# Designing a nanobody against a META domain-containing protein

The target is a META domain-containing protein from Aquimarina, and the sequence shown may be just one domain of it.

Target sequence: MKYSFSITFLALLLLINCNSTSSAKQDKTLTPNQSEPDGTYLVTKLYGEDVSEHKLTIVFDSEKKTISGFSGCNTYSCGYTIEKENISFGLPMYSKMYCAKTDQLEKDFFKALSETQLKNTNKSLLKLSNNTTEAIVAKKEQ

The binder is a nanobody (VHH) of 112 residues.

Starting design: EVQLVESGGGLVQAGGSLRLSCVASGINIEKSITAWYRQPPGNERDWVATIVGNFPIYADSVKGRFTVSRDNAKNTLYLQMNSLEPEDTATYYCWDVYKQIWGQGTLVTVSS

Predicted complex (target, then binder):
């Protein structure tokens, strides 16, 4: 049973390689971009859930090394450090209002930022992850 | 010493316009992140709009009707409110992320 799971996991990795056919399916826009993110991103996925209706935003200011935006109830800002694909976010400063409807959403959003170790960007997408979880997917706004 | 002062509230008929100002002291508004919130009577304070650098972000309920802007020379944040509806009746506050302070608010009443 464990070897079947391991073989399935390896087959899944091979499916990921066939999903590199997905990159051959066209998606040069998903080629990793080593440049620093800049501008406004709208969060579409948070821990795999579609959160587009909640207007979570991440606005990068590469001069100040900060992100900021709307976190579901509050306006927030935090600093970041970045080196190639490695990124780490500091503690957020925010308006500290309580909104019962979005309290858990906001906690999950800040948790996702705090756990981020890696970014993967292209012209249209930002993905923030660690070694086990891609917690944030966001779409660039222009 | 550090403060935000809102002004420009008042009574207006539905469909009308108002422009709110938030004058900052002890805060460089160009280098900060400031936002507009509003508190309808008997309700909690709700987010309205934030401006970061030159990028405004709006709540769905005000998008297309309200415009946030900043005048760096006057150290002032503005909220232009057009096509006002009775549900826009609230005390409007500005807030600064870095100093974590609120203004005292300005009351907007929209009559039907």
């Amino acid at each position: 049973m464990k070897y079947s799971f391991s073989i399935t996991f390896l087959a899944l990795l091979l499916l990921i390689n066939c999903n590199s056919t997905s990159s051959a399916k066209q998606d040069k826009t998903l080629t990793p971009n080593q440049s620093e993110p800049d501008g406004t991103y709208l969060v579409t996925k948070l821990y795999g859930e579609d959160v587009s209706e909640h207007k979570l935003t991440i606005v990068f200011d590469s001069e100040k090394k900060t992100i900021s935006g709307f976190s579901g109830c509050n306006t927030y800002s935090c600093g970041y450090t970045i080196e190639k694909e490695n990124i780490s976010f500091g503690l957020p400063m925010y308006s500290k209002m309580y909104c019962a409807k979005t309290d858990q959403l906001e906690k999950d959003f800040f948790k996702a930022l705090s756990e981020t170790q890696l970014k993967n960007t292209n012209k249209s997408l930002l993905k923030l992850s660690n070694n086990t979880t891609e917690a944030i997917v966001a779409k660039k706004e222009q | 010493e550090v403060q935000l002062v809102e002004s420009g509230g008042g009574l207006v008929q539905a469909g009308g316009s108002l422009r709110l100002s938030c004058v900052a002291s002890g805060i460089n508004i160009e280098k900060s992140i400031t936002a507009w919130y509003r508190q309808p009577p008997g309700n909690e304070r709700d987010w309205v709009a934030t401006i970061v650098g030159n990028f405004p972000i709006y709540a769905d309920s005000v998008k297309g009707r309200f415009t946030v802007s900043r005048d760096n020379a006057k150290n002032t944040l503005y909220l232009q409110m057009n096509s006002l509806e009775p549900e826009d009746t609230a005390t409007y506050y500005c807030w600064d992320v870095y100093k974590q302070i609120w203004g005292q608010g300005t009351l907007v009443t929209v009559s039907s």

The site spans target strands bearing T57, V59, S68 to F70 and T75 to S77, together with loop residues including K55, K64, C73, M93 to S95 and M97. The nanobody meets it with its three CDR loops and part of its framework. Numbering runs sequentially along each chain and follows no antibody scheme.

All structures and binding outcomes here are computed predictions, not measurements. Each step alters the current lead, the best design so far, and is judged against it.

## Step 1: T to S at position 50

In the starting design, T50 of CDR2 hydrogen-bonds to the target's T75. Serine keeps the hydroxyl and drops the methyl group. Per the model, binding after this change moves sharply downward. No reliable pose emerges, so a hydroxyl alone seems insufficient here.

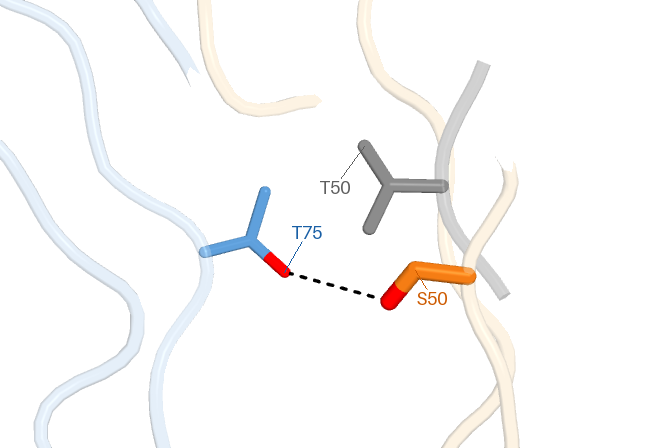
T to S at position 50 beside target T75, with the old side chain gray, the new one orange and the target blue. Dashes in these pictures mark polar contacts in a single prediction; a bond that most other predictions lack is treated as absent in the text.

## Step 2: T to N at position 50

The same threonine, partner to the target's T75, becomes asparagine, a longer polar residue. Introduced into the current lead, it produces a large loss in predicted binding. Again the model cannot place the binder with confidence. Both replacements can form hydrogen bonds, which suggests that threonine's compact, branched shape matters.

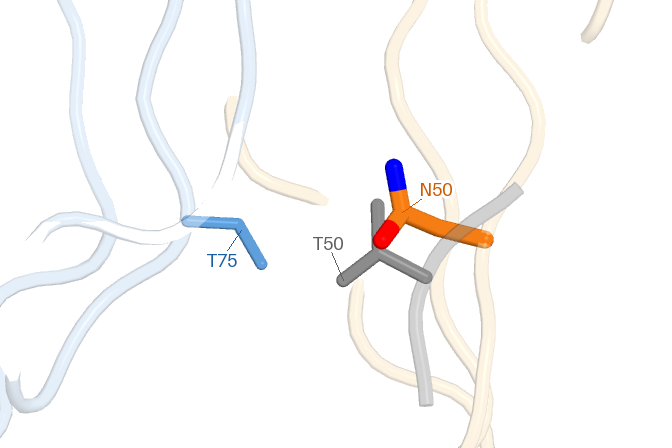
T to N at position 50, with target T75.

## Step 3: Q to F at position 100

Q100 in CDR3 hydrogen-bonds to the backbone of the target's Y94. In comparison to the current lead, the binder carrying phenylalanine shows a gain in predicted affinity and becomes the new lead.

The ring lies against target M93 and Y94, and covering these greasy side chains probably outweighs the lost bond. Other contacts rearrange: the binder's I33 gains target G69 and its W47 gains C73, while its Y37 gives up hydrogen bonding to T75.

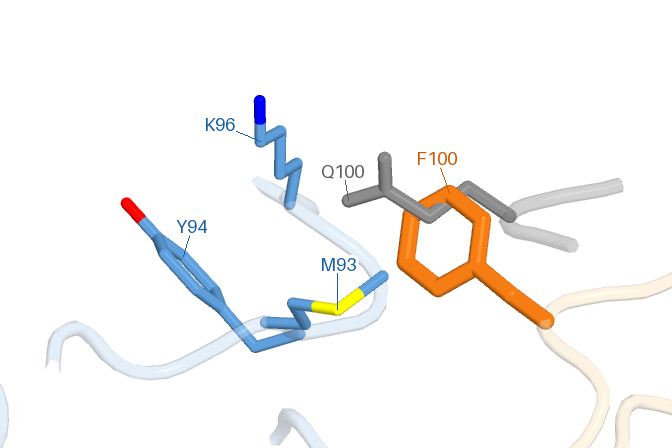
Q to F at position 100, with target M93, Y94 and K96.

## Step 4: V to L at position 52

V52 in CDR2 rests against the target's T57. With leucine here, modelled binding falls steeply. The longer side chain reaches target V59 and G69, while the binder's I33 loses G69 and its W47 loses C73. Leucine may be crowding its neighbours out of useful positions.

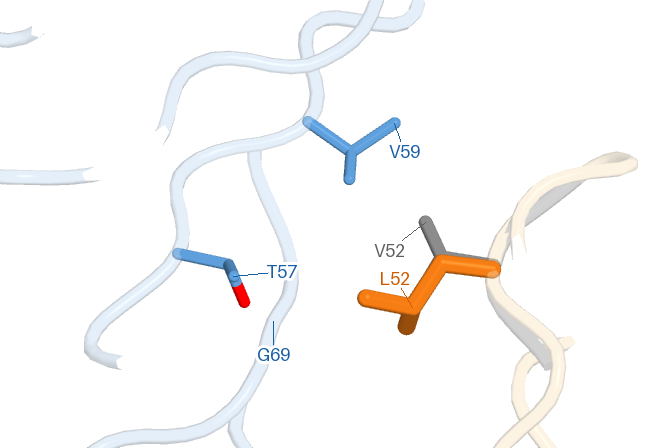
V to L at position 52, with the old binder laid onto the new pose, near target T57, V59 and G69.

## Step 5: V to L at position 52, F to Y at position 55, Y to L at position 98

In the current lead, V52 touches target T57, and F55 touches target L42 and K55. The binder's Y98 hydrogen-bonds to target T66 and S68 and leans on S77. Together, the changes produce a large loss in predicted binding.

L52 again meets target V59 and G69, Y55 lies against T40, L42 and E141, and L98 only grazes S77 and M93. Since L52 causes a large drop by itself, the other two changes cannot be judged.

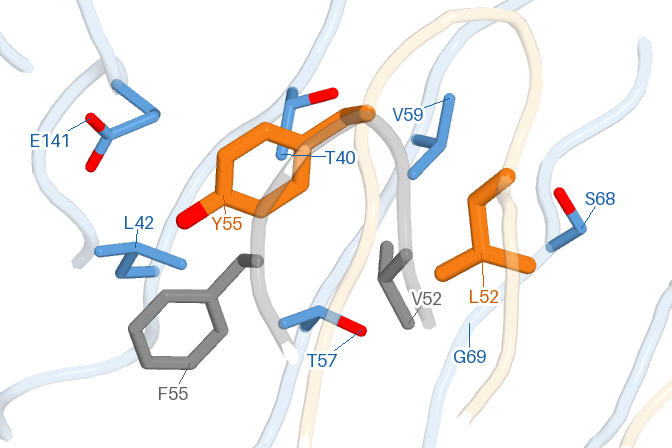
V to L at position 52 and F to Y at position 55, with target T40, L42, T57, V59, S68, G69 and E141.

## Step 6: V to H at position 52

Histidine replaces the valine beside target T57. Compared with the current lead, this binder shows a loss of predicted affinity. The ring contacts target V59, D61 and S68 and hydrogen-bonds to S68, but the binder shifts and its I33 leaves G69 and T75. As with leucine, extra bulk seems to cost more than the new contacts return.

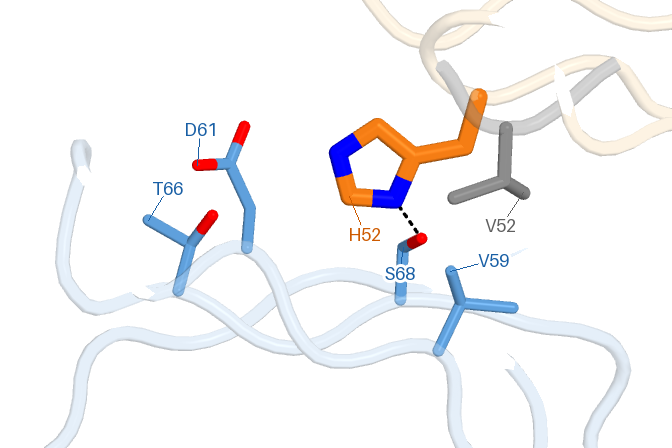
V to H at position 52, with the old binder laid onto the new pose, near target V59, D61, T66 and S68.

## Step 7: F to L at position 100

F100 covers the target's M93 and Y94. Per the model, binding with leucine moves neither up nor down, and phenylalanine stays. Leucine keeps only the M93 contact, so a nonpolar side chain against that methionine may supply most of the benefit.

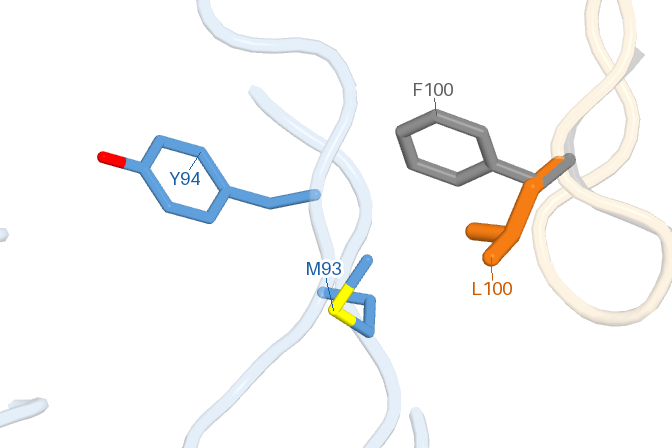
F to L at position 100, with target M93 and Y94.

## Step 8: F to W at position 55

The binder's F55 sits against target L42 and K55. Introduced into the current lead, tryptophan produces no net change in predicted binding and is not kept. It retains target L42 and exchanges K55 for E141. This spot apparently has room for a larger ring without rewarding it.

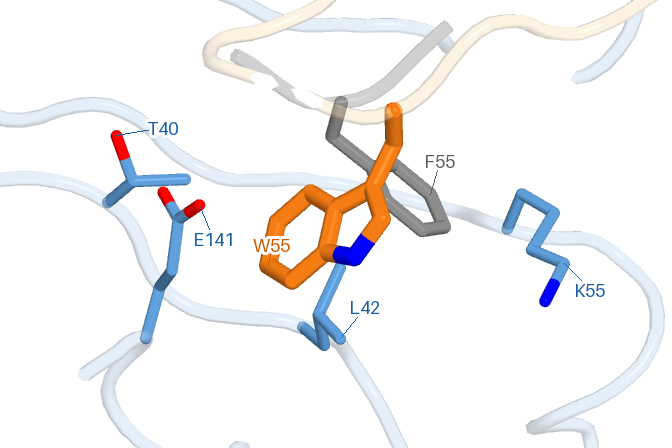
F to W at position 55, with target T40, L42, K55 and E141.

## Step 9: F to E at position 100

Glutamate puts a negative charge where F100 meets target M93 and Y94. The resulting binder shows lower predicted affinity than the current lead.

E100 still touches target M93 and forms a salt bridge with K96, but the pose moves and the binder's I33 loses G69 and T75. An exposed salt bridge competes with water and is probably a poor exchange for nonpolar contact.

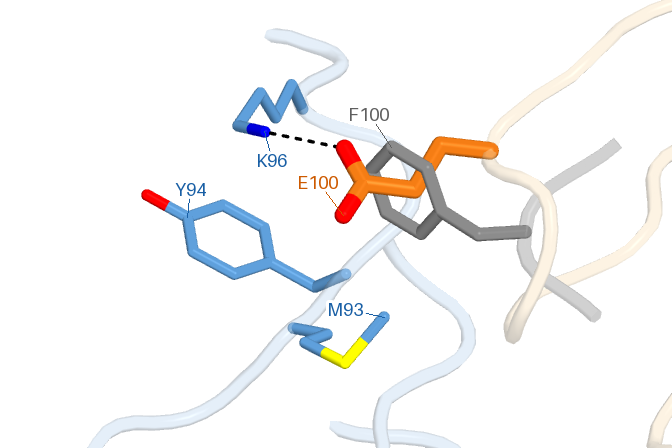
F to E at position 100, with target M93, Y94 and K96.

## Step 10: I to L at position 33

I33 in CDR1 nestles against target S68, G69 and T75. With its isomer leucine, modelled binding moves downward. L33 keeps only target T75, and the binder shifts. Since the volume is unchanged, the position of the branch likely determines the fit against these strands.

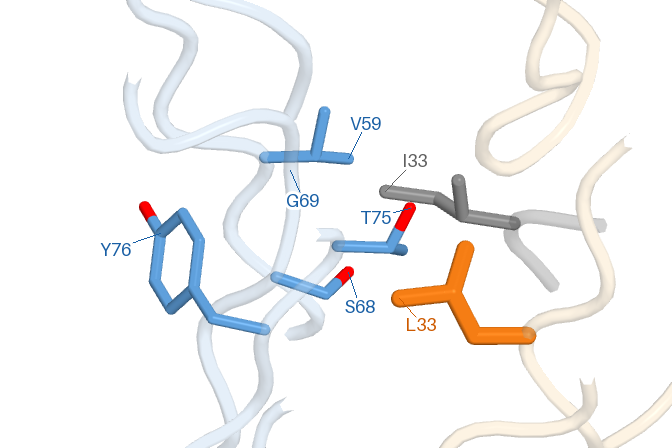
I to L at position 33, with target V59, S68, G69, T75 and Y76.

## Step 11: A to L at position 35, Y to K at position 98, F to I at position 100

The binder's A35 just brushes target T75, its Y98 hydrogen-bonds to T66 and S68, and its F100 covers M93 and Y94. Introduced together, these changes produce a loss in predicted binding.

L35 reaches target F70 and T75, but K98 only skims V59 and S68, and I100 finds no lasting partner. The pose shifts, displacing the binder's I33. Added bulk and lost aromatic contacts are both plausible causes, and this step cannot separate them.

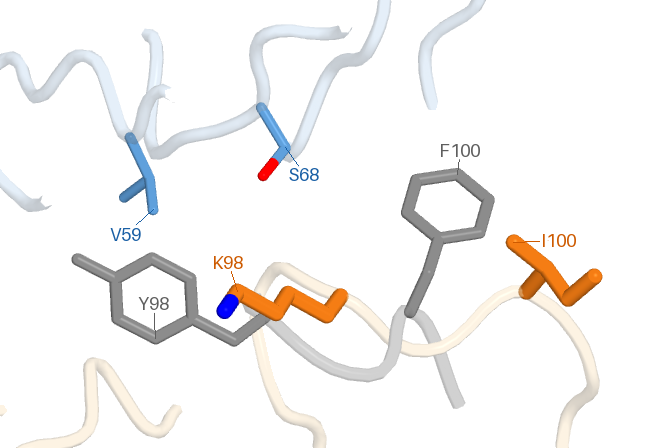
Y to K at position 98 and F to I at position 100, with the old binder laid onto the new pose, near target V59 and S68.

## Step 12: F to Y at position 100

Tyrosine adds a hydroxyl to the ring lying on target M93 and Y94. In comparison to the current lead, this binder shows essentially no change in predicted affinity, so phenylalanine remains. Y100 touches target M93 and hydrogen-bonds to the Y94 backbone. The bond brings no evident advantage, consistent with nonpolar contact at M93 mattering most.

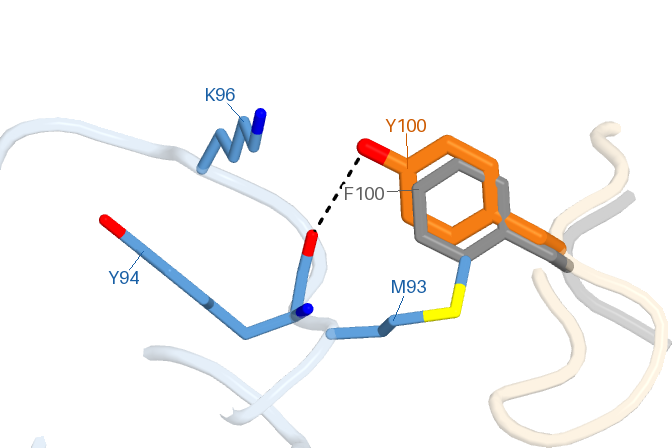
F to Y at position 100, with target M93, Y94 and K96.

## Step 13: W to N at position 95, V to F at position 97, F to Y at position 100

All three lie in CDR3. W95 contacts target Y94 and S95, V97 contacts T75, Y76 and S77, and F100 contacts M93 and Y94. Per the model, binding after these changes drops sharply, and no trustworthy pose remains. Y100 is neutral alone, so suspicion falls on removing the tryptophan, enlarging the valine, or both.

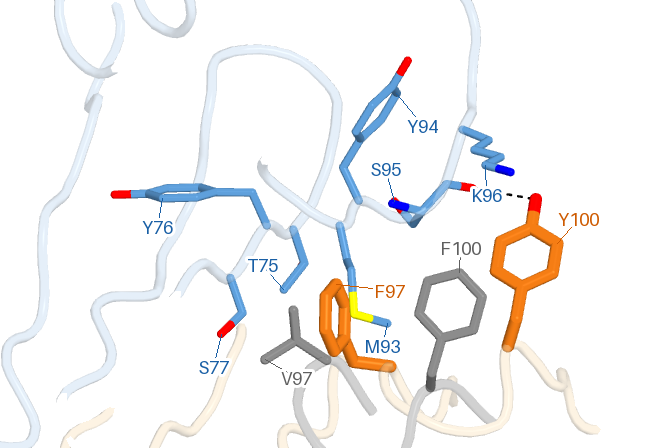
V to F at position 97 and F to Y at position 100, with target T75 to S77 and M93 to K96.

## Step 14: I to F at position 33

Phenylalanine replaces the isoleucine seated on target S68, G69 and T75. This produces a large loss in predicted binding, and the model finds no convincing placement. A pocket that disfavors even leucine probably cannot accommodate a rigid ring.

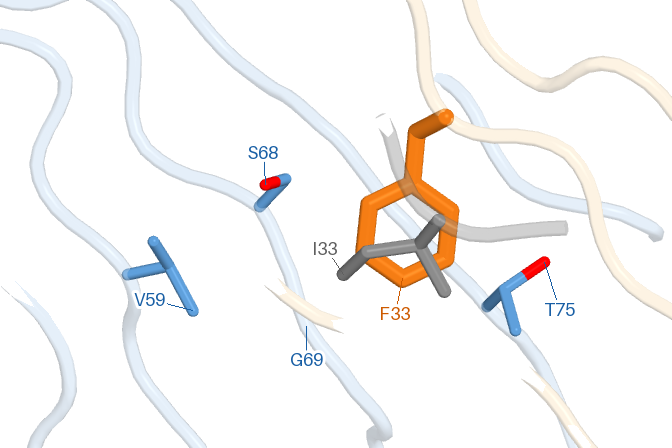
I to F at position 33, with target V59, S68, G69 and T75.

## Step 15: V to N at position 97

V97 lies along the target strand from T75 to S77. In comparison to the current lead, the binder carrying asparagine shows a large gain in predicted affinity and takes over as lead.

N97 stays against target T75 and Y76 and adds hydrogen bonds to T75 and the Y76 backbone. Its short amide probably satisfies polar groups that valine could only cover. Nearby, the binder's Y98 gains target K64 and its F100 gains S77.

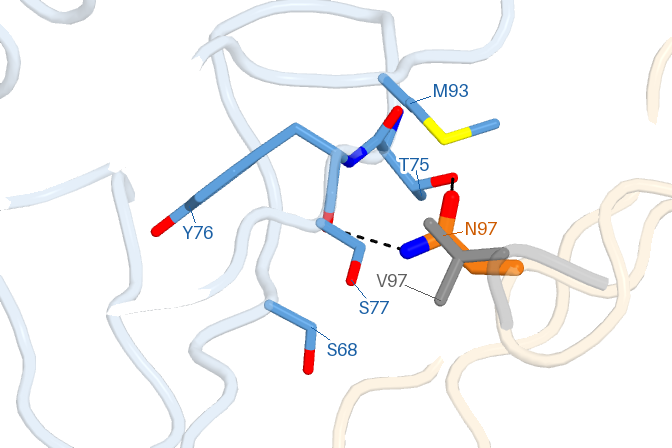
V to N at position 97, with target S68, T75, Y76, S77 and M93.

## Step 16: I to S at position 33, T to L at position 50, N to I at position 97

The binder's I33 contacts target S68, G69 and T75, its T50 now rests on F70, and its N97 hydrogen-bonds to T75 and Y76. With all three replaced, modelled binding moves far downward.

S33 hydrogen-bonds to target S68, L50 keeps F70, and I97 touches T75 to S77 and Y94 without hydrogen bonding. Losing the amide is a likely contributor, but all three positions have proved sensitive, so none can be singled out.

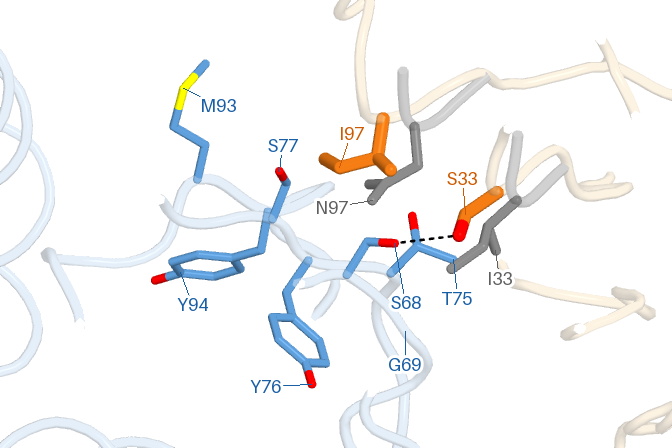
N to I at position 97 and I to S at position 33, with target S68, G69, T75 to S77, M93 and Y94.

## Step 17: T to L at position 34, N to S at position 54, K to A at position 99

These binder residues, one in each CDR, have no persistent contact with the target. Introduced into the current lead, the changes produce a gain in predicted binding and are kept.

The new residues make no lasting contact either, while the binder's F55 loses target T57 and its F100 loses S77. The contacts do not explain the gain. An effect on loop shape is possible, but no single change can be credited.

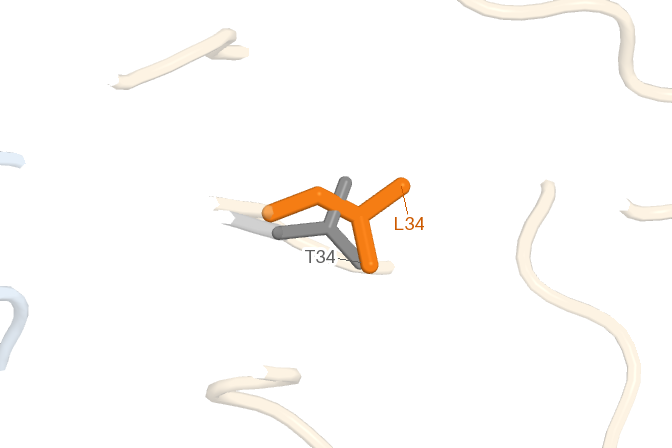
T to L at position 34, with no target residue close enough to draw.

## The resulting design

The best design overall comes from step 17. It carries F100, N97, L34, S54 and A99, has a confidently modelled interface, and is predicted to bind far better than the start.

Final design: EVQLVESGGGLVQAGGSLRLSCVASGINIEKSILAWYRQPPGNERDWVATIVGSFPIYADSVKGRFTVSRDNAKNTLYLQMNSLEPEDTATYYCWDNYAFIWGQGTLVTVSS

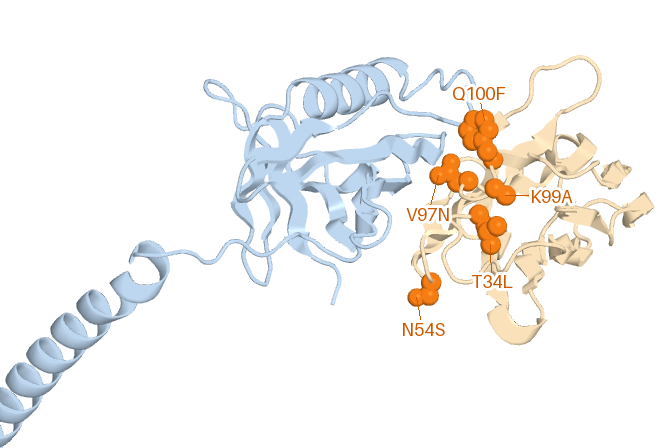
The final complex, with the target pale blue, the binder pale orange and side chains that differ from the start as orange spheres.

## What this target wants from a binder

The predictions favor a short amide at binder position 97, hydrogen-bonding to target T75 and the Y76 backbone. At position 100 they favor a largely nonpolar side chain against target M93, with phenylalanine, leucine and tyrosine about equal and glutamine and glutamate behind.

They also favor compact, beta-branched residues in the first two CDRs: isoleucine at 33 against target S68, G69 and T75, threonine at 50 against F70, and valine at 52. Position 55 accepts phenylalanine or tryptophan beside target L42.

In the final model, the binder's W95 hydrogen-bonds to target T75 and its Y98 to K64, though neither is tested alone. The framework, never varied, supplies the rest: Y37, R45 and W102 surround target M97, W47 lies on F70 and C73, and D60 pairs with K101.

The predictions argue against extra bulk at binder positions 33 and 52, leucine at 33, serine or asparagine at 50, and a negative charge at 100. A new hydrogen bond or salt bridge appears to help little when it comes at the expense of the surrounding fit.